Nanobody substitutions against a probable glycine cleavage system H protein

The surface that the nanobody covered on its target, a probable glycine cleavage system H protein from Acidilobales, was a group of strands and their adjoining loops, with acidic side chains set among small hydrophobic and polar ones.

Target sequence: MARYQVTVGKTTFTVDDSLLYTQSDEWVKVEGDSVRVGITDYAQRQLKDIVGVDLPKVGQEVHENMDLAVLESVKATAEVYSPVNGVVKEVNEALLDRPELINKEPYDGGWIAVIEVKGGLDKSKFLDHQAYVNNVKSRSK

Starting nanobody sequence: QVQLVESGGGLVQVGGSLRLSCVVSGSDFSRNTMGWYRQAPGKRREMVADILYNGIINYAGSVKGRFTISRDNAKKTSYLQMNNVKPEDTGVYYCRLLFRGRYWGQGTQVTVSS

Predicted complex (target, then binder):
Amino acid sequence: MARYQVTVGKTTFTVDDSLLYTQSDEWVKVEGDSVRVGITDYAQRQLKDIVGVDLPKVGQEVHENMDLAVLESVKATAEVYSPVNGVVKEVNEALLDRPELINKEPYDGGWIAVIEVKGGLDKSKFLDHQAYVNNVKSRSK
Amino acid sequence: QVQLVESGGGLVQVGGSLRLSCVVSGSDFSRNTMGWYRQAPGKRREMVADILYNGIINYAGSVKGRFTISRDNAKKTSYLQMNNVKPEDTGVYYCRLLFRGRYWGQGTQVTVSS
Repeated sequence: MARYQVTVGKTTFTVDDSLLYTQSDEWVKVEGDSVRVGITDYAQRQLKDIVGVDLPKVGQEVHENMDLAVLESVKATAEVYSPVNGVVKEVNEALLDRPELINKEPYDGGWIAVIEVKGGLDKSKFLDHQAYVNNVKSRSK
Repeated sequence: QVQLVESGGGLVQVGGSLRLSCVVSGSDFSRNTMGWYRQAPGKRREMVADILYNGIINYAGSVKGRFTISRDNAKKTSYLQMNNVKPEDTGVYYCRLLFRGRYWGQGTQVTVSS
């Protein structure tokens, strides 16, 4: 597992080669029957300083491509979408006091939720790290 | 208890105008991010316009120049002025407040007819 930097346009961001990704800039880590979810280094750079996070509740039912969390930055709000159908197992309560963890540690302390997957996990729906980089390149002309 | 009540929806002809209102009760309104979202049948609910906690206003590209979001802090009311409406503006319009959680109104239907 390695992290590497990519430059697209004027933005340089870190990518983790062990994670899966969505087209809406969520990263996904498979943990048994659950997935851990956060936003990418690219996404947090586009949002600038994160000043607030509206987390889901543990036990909340979530649906693929529907709202999971809301991030509030100095520039905009952004929806974080669930990559799976499931039930929220764990949330990162540290973000309530330290939302800047998403800026500083998007792949580590900046994780947002763990979701217990329902109905099976189809990994083919996700981008690997190379496909994610290509997706970012295709959006940023 | 935080409550949001939308009003002002209805039938409007292409090119016409509507003004939607969202009255907020049970919270401090003036320093919280709030916005308008819409949902067409079979589609995801999407942002139309918002006013951030710091006063910055954002619009979706599809409504920029036609819609205006505003708020009256004394009345705890947000407005969405919809001008030069198009058929693709049809949908249920919701207001949302970020105040220690996500709060949604029940929505108001806007139908654009030719």

Residues are numbered sequentially along each chain, without an antibody numbering scheme. The strands presented target Val51, Asp54, Val70, Glu72, Thr77, Glu79 and Tyr81, while the loops presented Asn65 and the stretch from Val74 to Ala76. Every structure and binding effect described here was computed, and would have to be confirmed by experiment. Each design was made from, and compared with, the best design so far, initially the starting nanobody.

Design 1. The substitution p.Asp50Ser shortened a CDR2 side chain that had formed a hydrogen bond with target Thr77. It was predicted to weaken binding greatly and was not kept. The variant could not be placed reliably on the target, so its contacts were unknown. Serine can form hydrogen bonds, but it may have lacked the reach or the charge needed here.

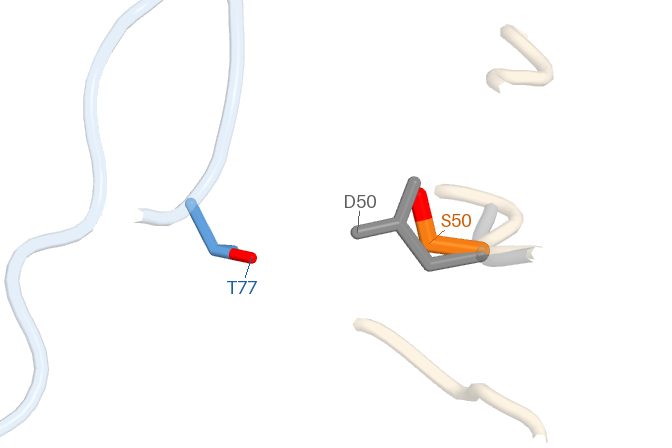
The p.Asp50Ser variant is laid onto the earlier pose near target Thr77, with the old side chain in gray, the new one in orange and target residues in blue. These views use one predicted model apiece and draw its polar contacts as dashes; the discussion ignores those that don't recur across predictions.

Design 2. In CDR3, p.Gly101Tyr put an aromatic ring where glycine had only grazed target Asp54. The change was predicted to be highly damaging. Tyr101 made just glancing contact with target Asp54 and Lys57, which did not explain the loss. The loop may have relied on the small size or backbone freedom of glycine.

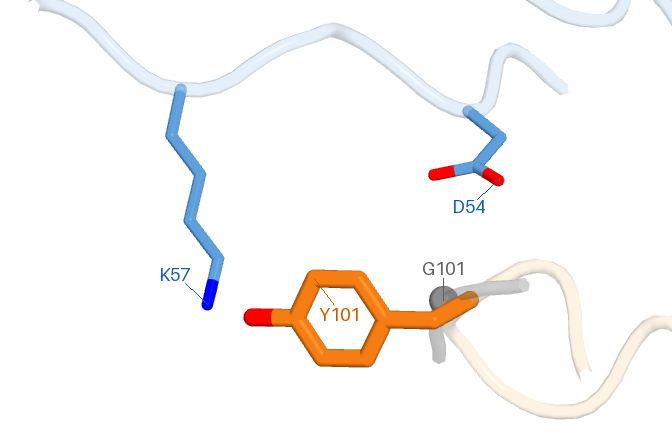
The p.Gly101Tyr substitution is shown with target Asp54 and Lys57.

Design 3. Tyr53 in CDR2 had rested against target Val51 and Glu72, and p.Tyr53His exchanged it for a smaller, more polar ring. Binding was predicted to diminish sharply, and no dependable model of the complex emerged. Histidine perhaps covered the valine and the nonpolar stem of the glutamate less well than tyrosine did.

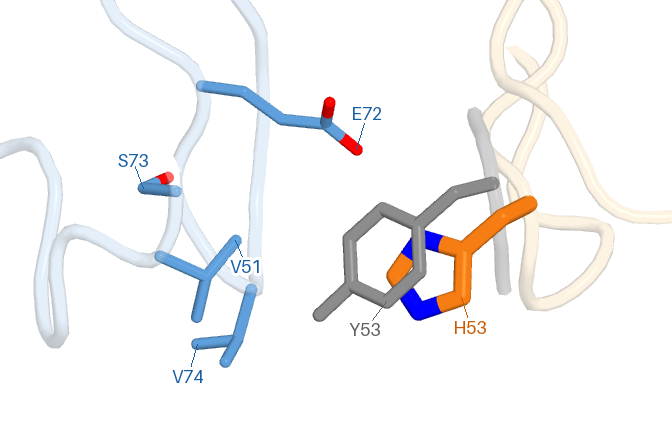
The p.Tyr53His substitution is shown with target Val51, Glu72, Ser73 and Val74.

Design 4. With p.Leu52Glu, a carboxylate replaced the CDR2 leucine that had lain against target Lys75 and Ala76. This was predicted to weaken binding severely, and the binding position became uncertain. Although a nearby lysine might seem to invite an acid, the leucine had probably been using its hydrocarbon stem and the adjacent alanine as a nonpolar surface, where a charge would be costly to bury.

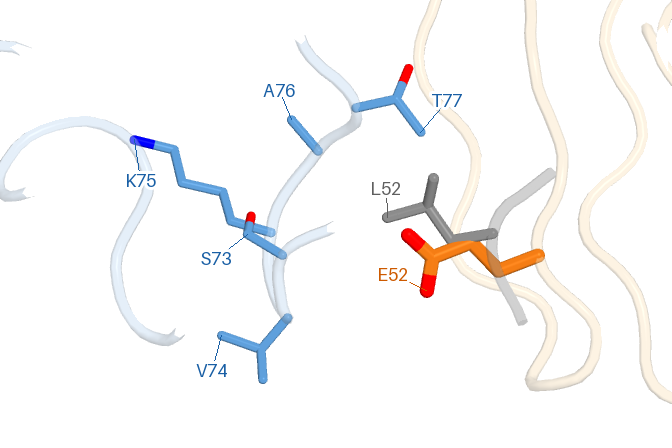
The p.Leu52Glu variant is overlaid on the earlier pose beside target residues Ser73 to Thr77.

Design 5. The pair p.Ile56Val + p.Arg102Lys altered CDR2 and CDR3 together. Ile56 had brushed target Val74 and Lys75. Arg102 had lain against target Asp54 and Val70, forming a salt bridge with Asp54 and hydrogen bonds from its own backbone to Asp54 and to the backbone of Leu68. The pair was predicted to strengthen binding and was carried forward in the new best design so far. Val56 remained peripheral, while Lys102 kept the packing and salt bridge at Asp54 but not the other interactions. These contacts did not explain the gain, and neither substitution could be credited alone.

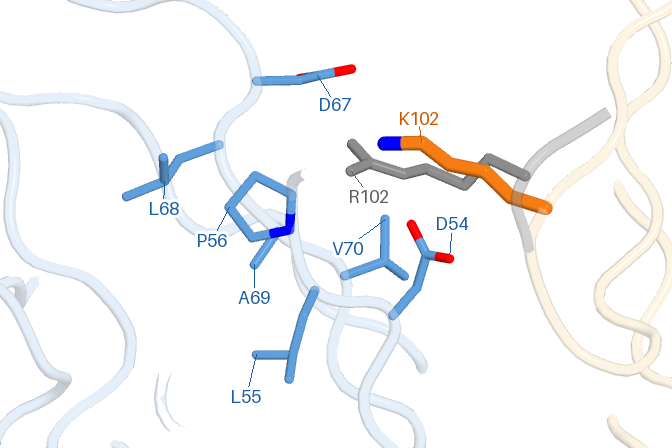
The p.Arg102Lys substitution is shown with nearby target residues, including Asp54, Leu68 and Val70.

Design 6. The substitution p.Asp50Trp placed a large indole at the CDR2 position that had hydrogen-bonded to target Thr77. A large drop in binding was predicted, and the model gave no trustworthy arrangement of the two proteins. Tryptophan removed the carboxylate and may also have been too bulky for the space beside the threonine.

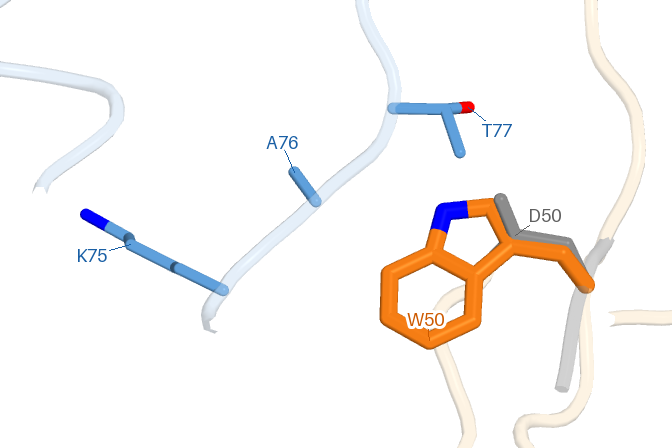
The p.Asp50Trp variant is superimposed on the earlier pose near target Lys75, Ala76 and Thr77.

Design 7. In p.Thr33Ala + p.Lys102Arg, the CDR1 threonine that had hydrogen-bonded to target Glu72 became alanine, and the CDR3 lysine paired with target Asp54 reverted to arginine. Together they were predicted to be very damaging, leaving the complex without a reliable pose. Arginine had been compatible with the starting interface, so suspicion fell on the lost threonine hydroxyl, but that substitution was never tested alone.

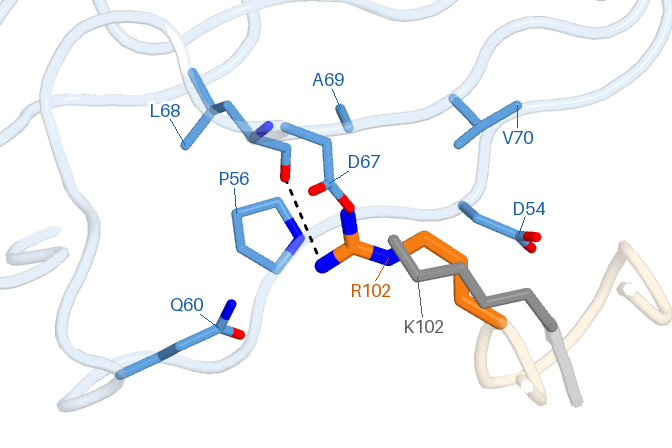
The p.Lys102Arg substitution is shown with surrounding target residues, including Asp54, Leu68 and Val70.

Design 8. The substitution p.Lys102Ile removed the charge from a CDR3 side chain that had both leaned on target Asp54 and formed a salt bridge with it. It was predicted to diminish binding, so lysine stayed. Ile102 still met Asp54 and also touched target Val70, but the hydrophobic contact apparently did not make up for the missing ion pair.

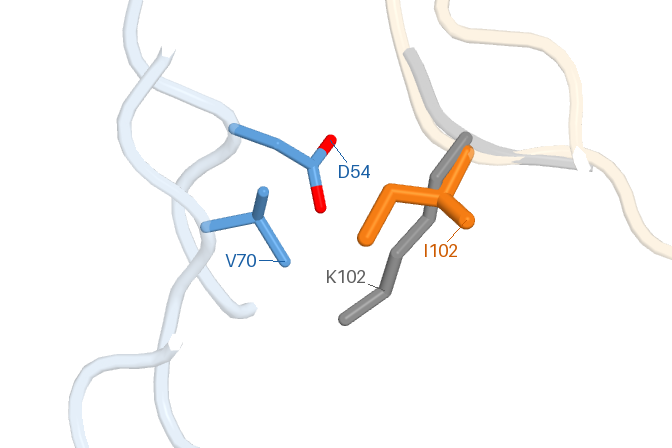
The p.Lys102Ile substitution is shown with target Asp54 and Val70.

Design 9. At CDR2 position 53, p.Tyr53Arg introduced a flexible cation in place of the ring that had covered target Val51 and Glu72. Binding was predicted to weaken substantially. Arg53 formed a salt bridge with Glu72 but lost the packing against both residues. Taken with the histidine result, this suggested that the broad tyrosine ring suited the patch better than a more polar group, even one of complementary charge.

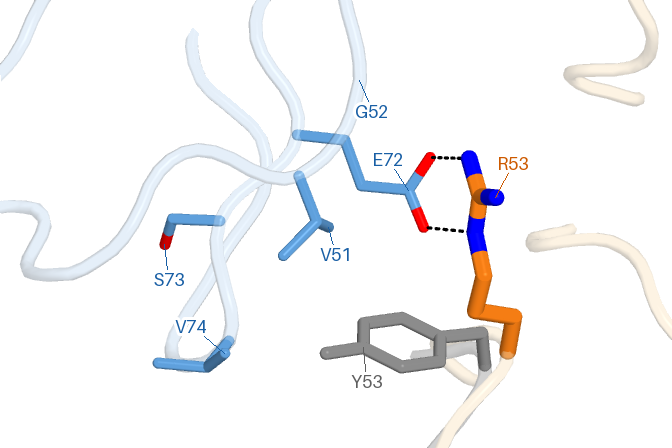
The p.Tyr53Arg substitution is shown with nearby target residues, including Val51 and Glu72.

Design 10. Arg96 in CDR3 had lain across target Val70 and formed a salt bridge with Glu79 before p.Arg96Ser shortened it. The design was predicted to diminish binding greatly. Ser96 had no persistent contact with the target. Binder Lys102 left target Asp54 to pair with Glu79, while binder Tyr37 and Arg44 gained hydrogen bonds to target Glu79 and Asn65, respectively. This rearrangement seemingly could not replace an arrangement in which each acid had its own positive partner.

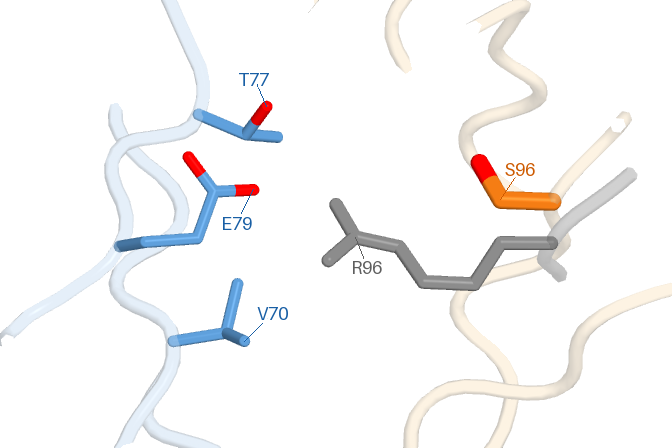
The p.Arg96Ser substitution is shown with target Val70, Thr77 and Glu79.

Design 11. The substitution p.Asp50Glu added a methylene to the CDR2 acid that had hydrogen-bonded to target Thr77. It was predicted to boost binding and became part of the best design so far, joining Val56 and Lys102. Glu50 retained that hydrogen bond, reached the backbone of Thr77 as well, and nestled against the residue. The extra length probably positioned the carboxylate better, offering a combination of reach and polarity that neither serine nor tryptophan had supplied.

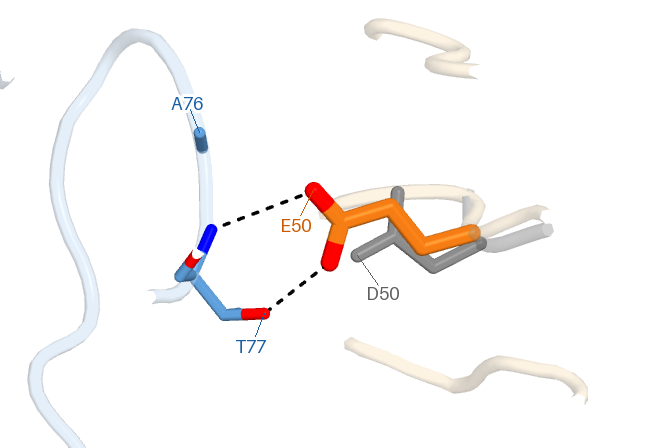
The p.Asp50Glu substitution is shown with target Ala76 and Thr77.

Design 12. In the Glu50 background, CDR3 Arg96 had a hydrogen bond to target Thr77 in addition to its contact with Val70 and salt bridge with Glu79. Replacing it through p.Arg96Leu was predicted to be severely damaging. Leu96 held no lasting target contact, even with the valine. A shorter, purely hydrophobic side chain appeared to offer neither the reach nor the polar tip of arginine.

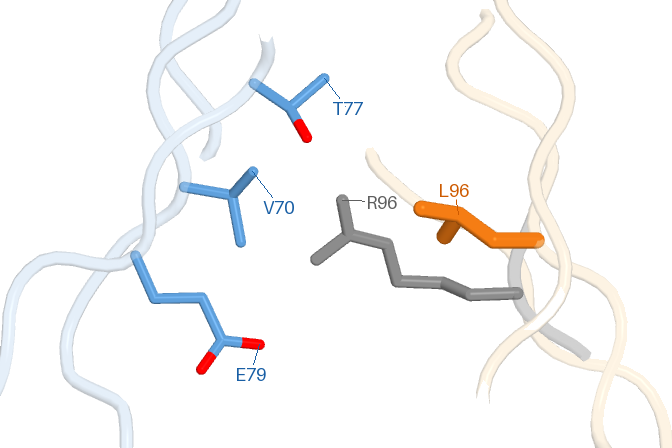
The p.Arg96Leu substitution is shown with target Val70, Thr77 and Glu79.

Design 13. The CDR2 substitution p.Asn54Ser replaced an asparagine that had hydrogen-bonded to the backbone of target Val74. The prediction was for much weaker binding. Ser54 no longer engaged the target consistently, and a new hydrogen bond from binder Tyr37 to target Glu79 did not compensate. The hydroxyl was probably too short to reach the loop backbone as the amide had.

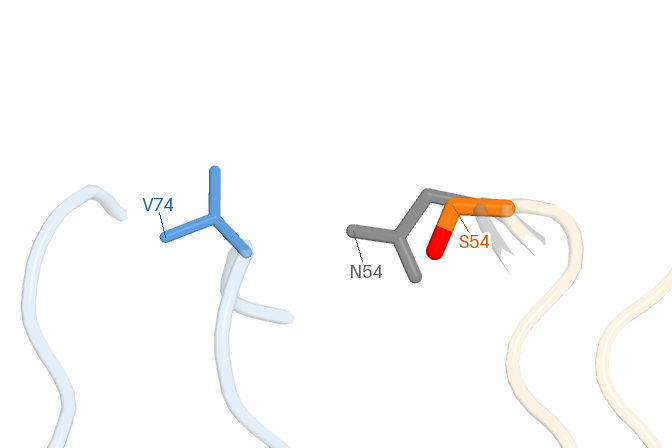
The p.Asn54Ser substitution is shown with target Val74.

Design 14. The substitution p.Leu52Glu was tried again, now alongside Glu50, at the CDR2 position that had contacted target Lys75 and Ala76. It was again predicted to diminish binding sharply, with no credible pose obtained. The same result in both backgrounds supported the inference that this part of the target loop favored a nonpolar partner over an acid.

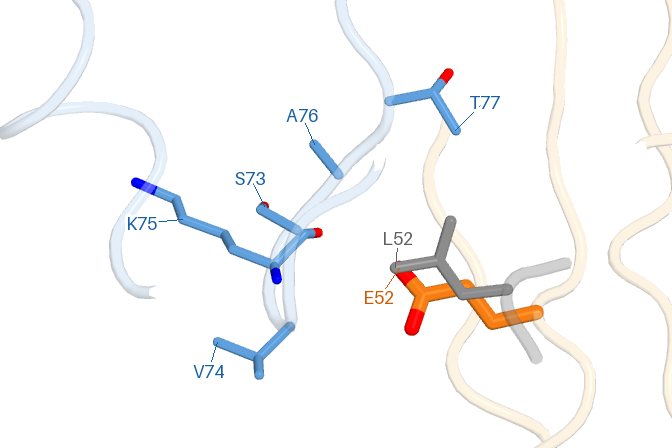
The p.Leu52Glu variant is laid onto the preceding best design's pose beside target residues Ser73 to Thr77.

Design 15. With p.Gly101Pro, a rigid residue replaced the CDR3 glycine that had lightly touched target Asp54. This was predicted to weaken binding markedly. Pro101 made no sustained target contact, binder Leu98 came to rest against target Thr77, and binder Arg96 lost its hydrogen bond to that threonine. These shifts suggested a reshaped loop, and the tyrosine result was likewise consistent with a need for a backbone conformation that glycine adopts easily.

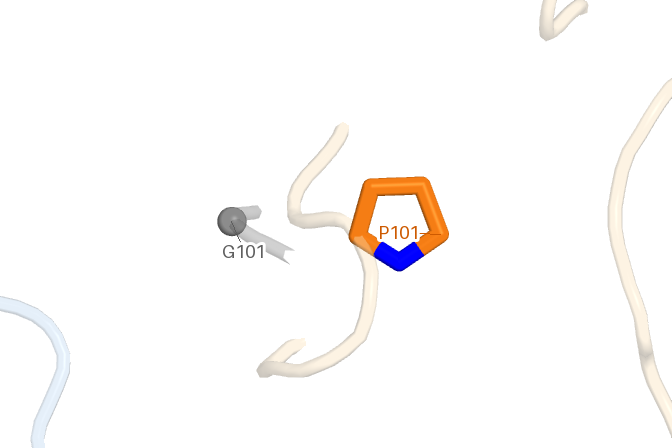
The p.Gly101Pro substitution is shown with the old binder laid onto the new pose and no target residue close enough to be drawn.

Design 16. The substitution p.Arg96Tyr offered a ring and a hydroxyl in place of the CDR3 arginine that had engaged target Val70, Thr77 and Glu79. It was predicted to be strongly damaging. Tyr96 kept only a hydrogen bond to Thr77. Binder Tyr37 now touched and hydrogen-bonded to Glu79, while binder Lys102 lost its salt bridge with target Asp54. Serine, leucine and tyrosine had all removed the ion pair with Glu79 and the contact with Val70, pointing to a need for a long, positively charged side chain.

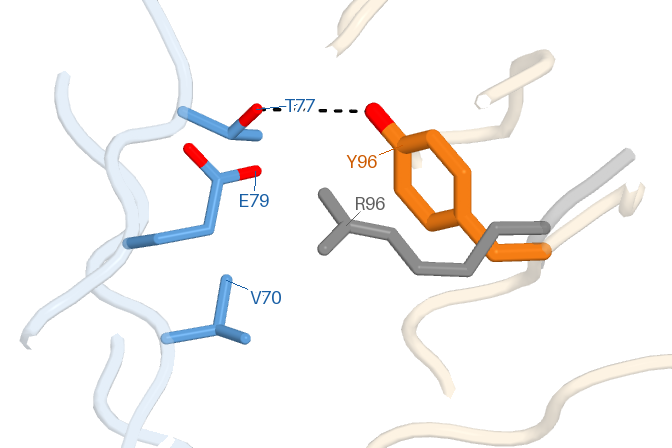
The p.Arg96Tyr substitution is shown with target Val70, Thr77 and Glu79.

Design 17. In CDR2, p.Asn58Thr exchanged an amide that had hydrogen-bonded to the backbone of target Lys75 for a branched alcohol. Binding was predicted to diminish considerably. Thr58 only skimmed Lys75, and binder Glu50 lost its hydrogen bond to the backbone of target Thr77. Asparagine may therefore have both held the target loop and helped to align the glutamate.

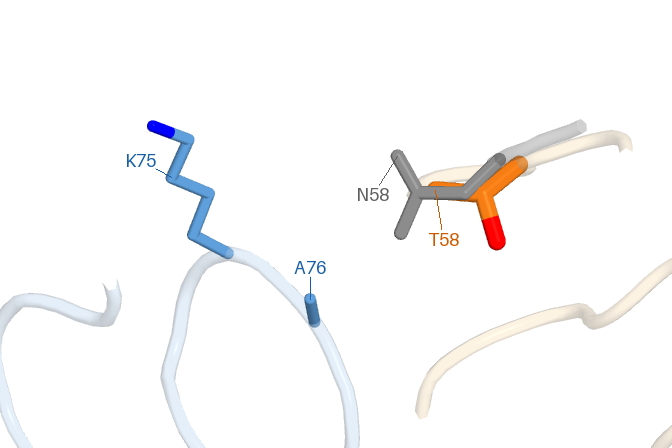
The p.Asn58Thr substitution is shown with target Lys75 and Ala76.

The best design overall was design 11, carrying p.Asp50Glu + p.Ile56Val + p.Arg102Lys. It was predicted to bind far more strongly than the starting nanobody, and its interface was modelled with confidence.

Final nanobody sequence: QVQLVESGGGLVQVGGSLRLSCVVSGSDFSRNTMGWYRQAPGKRREMVAEILYNGVINYAGSVKGRFTISRDNAKKTSYLQMNNVKPEDTGVYYCRLLFRGKYWGQGTQVTVSS

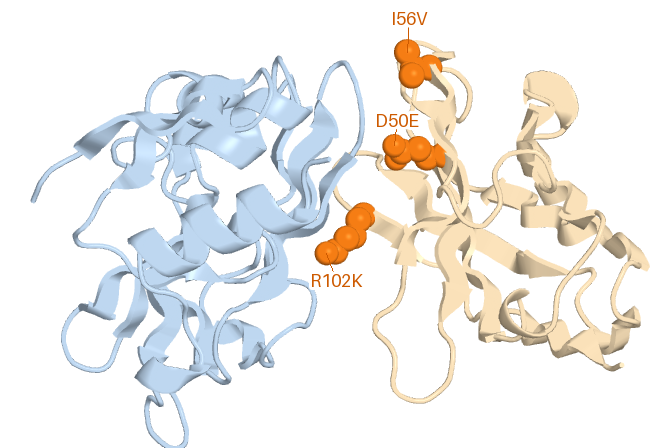
The final complex is shown with the target in pale blue, the binder in pale orange and the side chains that differ from the start as orange spheres.

For this target, the predictions favored a CDR2 fitted closely to the region from Val74 to Thr77. Binder Glu50 suited target Thr77, and binder Asn54 and Asn58 supplied amides to the backbones of target Val74 and Lys75. The packing positions favored nonpolar Leu52 against target Lys75 and Ala76, and aromatic Tyr53 over target Val51 and Glu72.

In CDR3, the predictions favored long cations, with Arg96 facing target Glu79 and Lys102 facing target Asp54, together with glycine at position 101. In the final model both cations and binder Leu98 also covered target Val70. Binder Thr33 hydrogen-bonded to target Glu72, and framework Arg44 contacted target Asn65 and Tyr81, although the separate contributions of Thr33, Arg44, Val56 and Leu98 were not established.

The predictions argued against serine or tryptophan at binder position 50, an acid at 52, histidine or arginine at 53, small alcohols in place of the amides at 54 and 58, neutral residues at 96 or 102, and bulk or rigidity at 101. New contacts did not offset the loss of these features, whereas lengthening the acid beside target Thr77 preserved its chemistry and was predicted to be advantageous.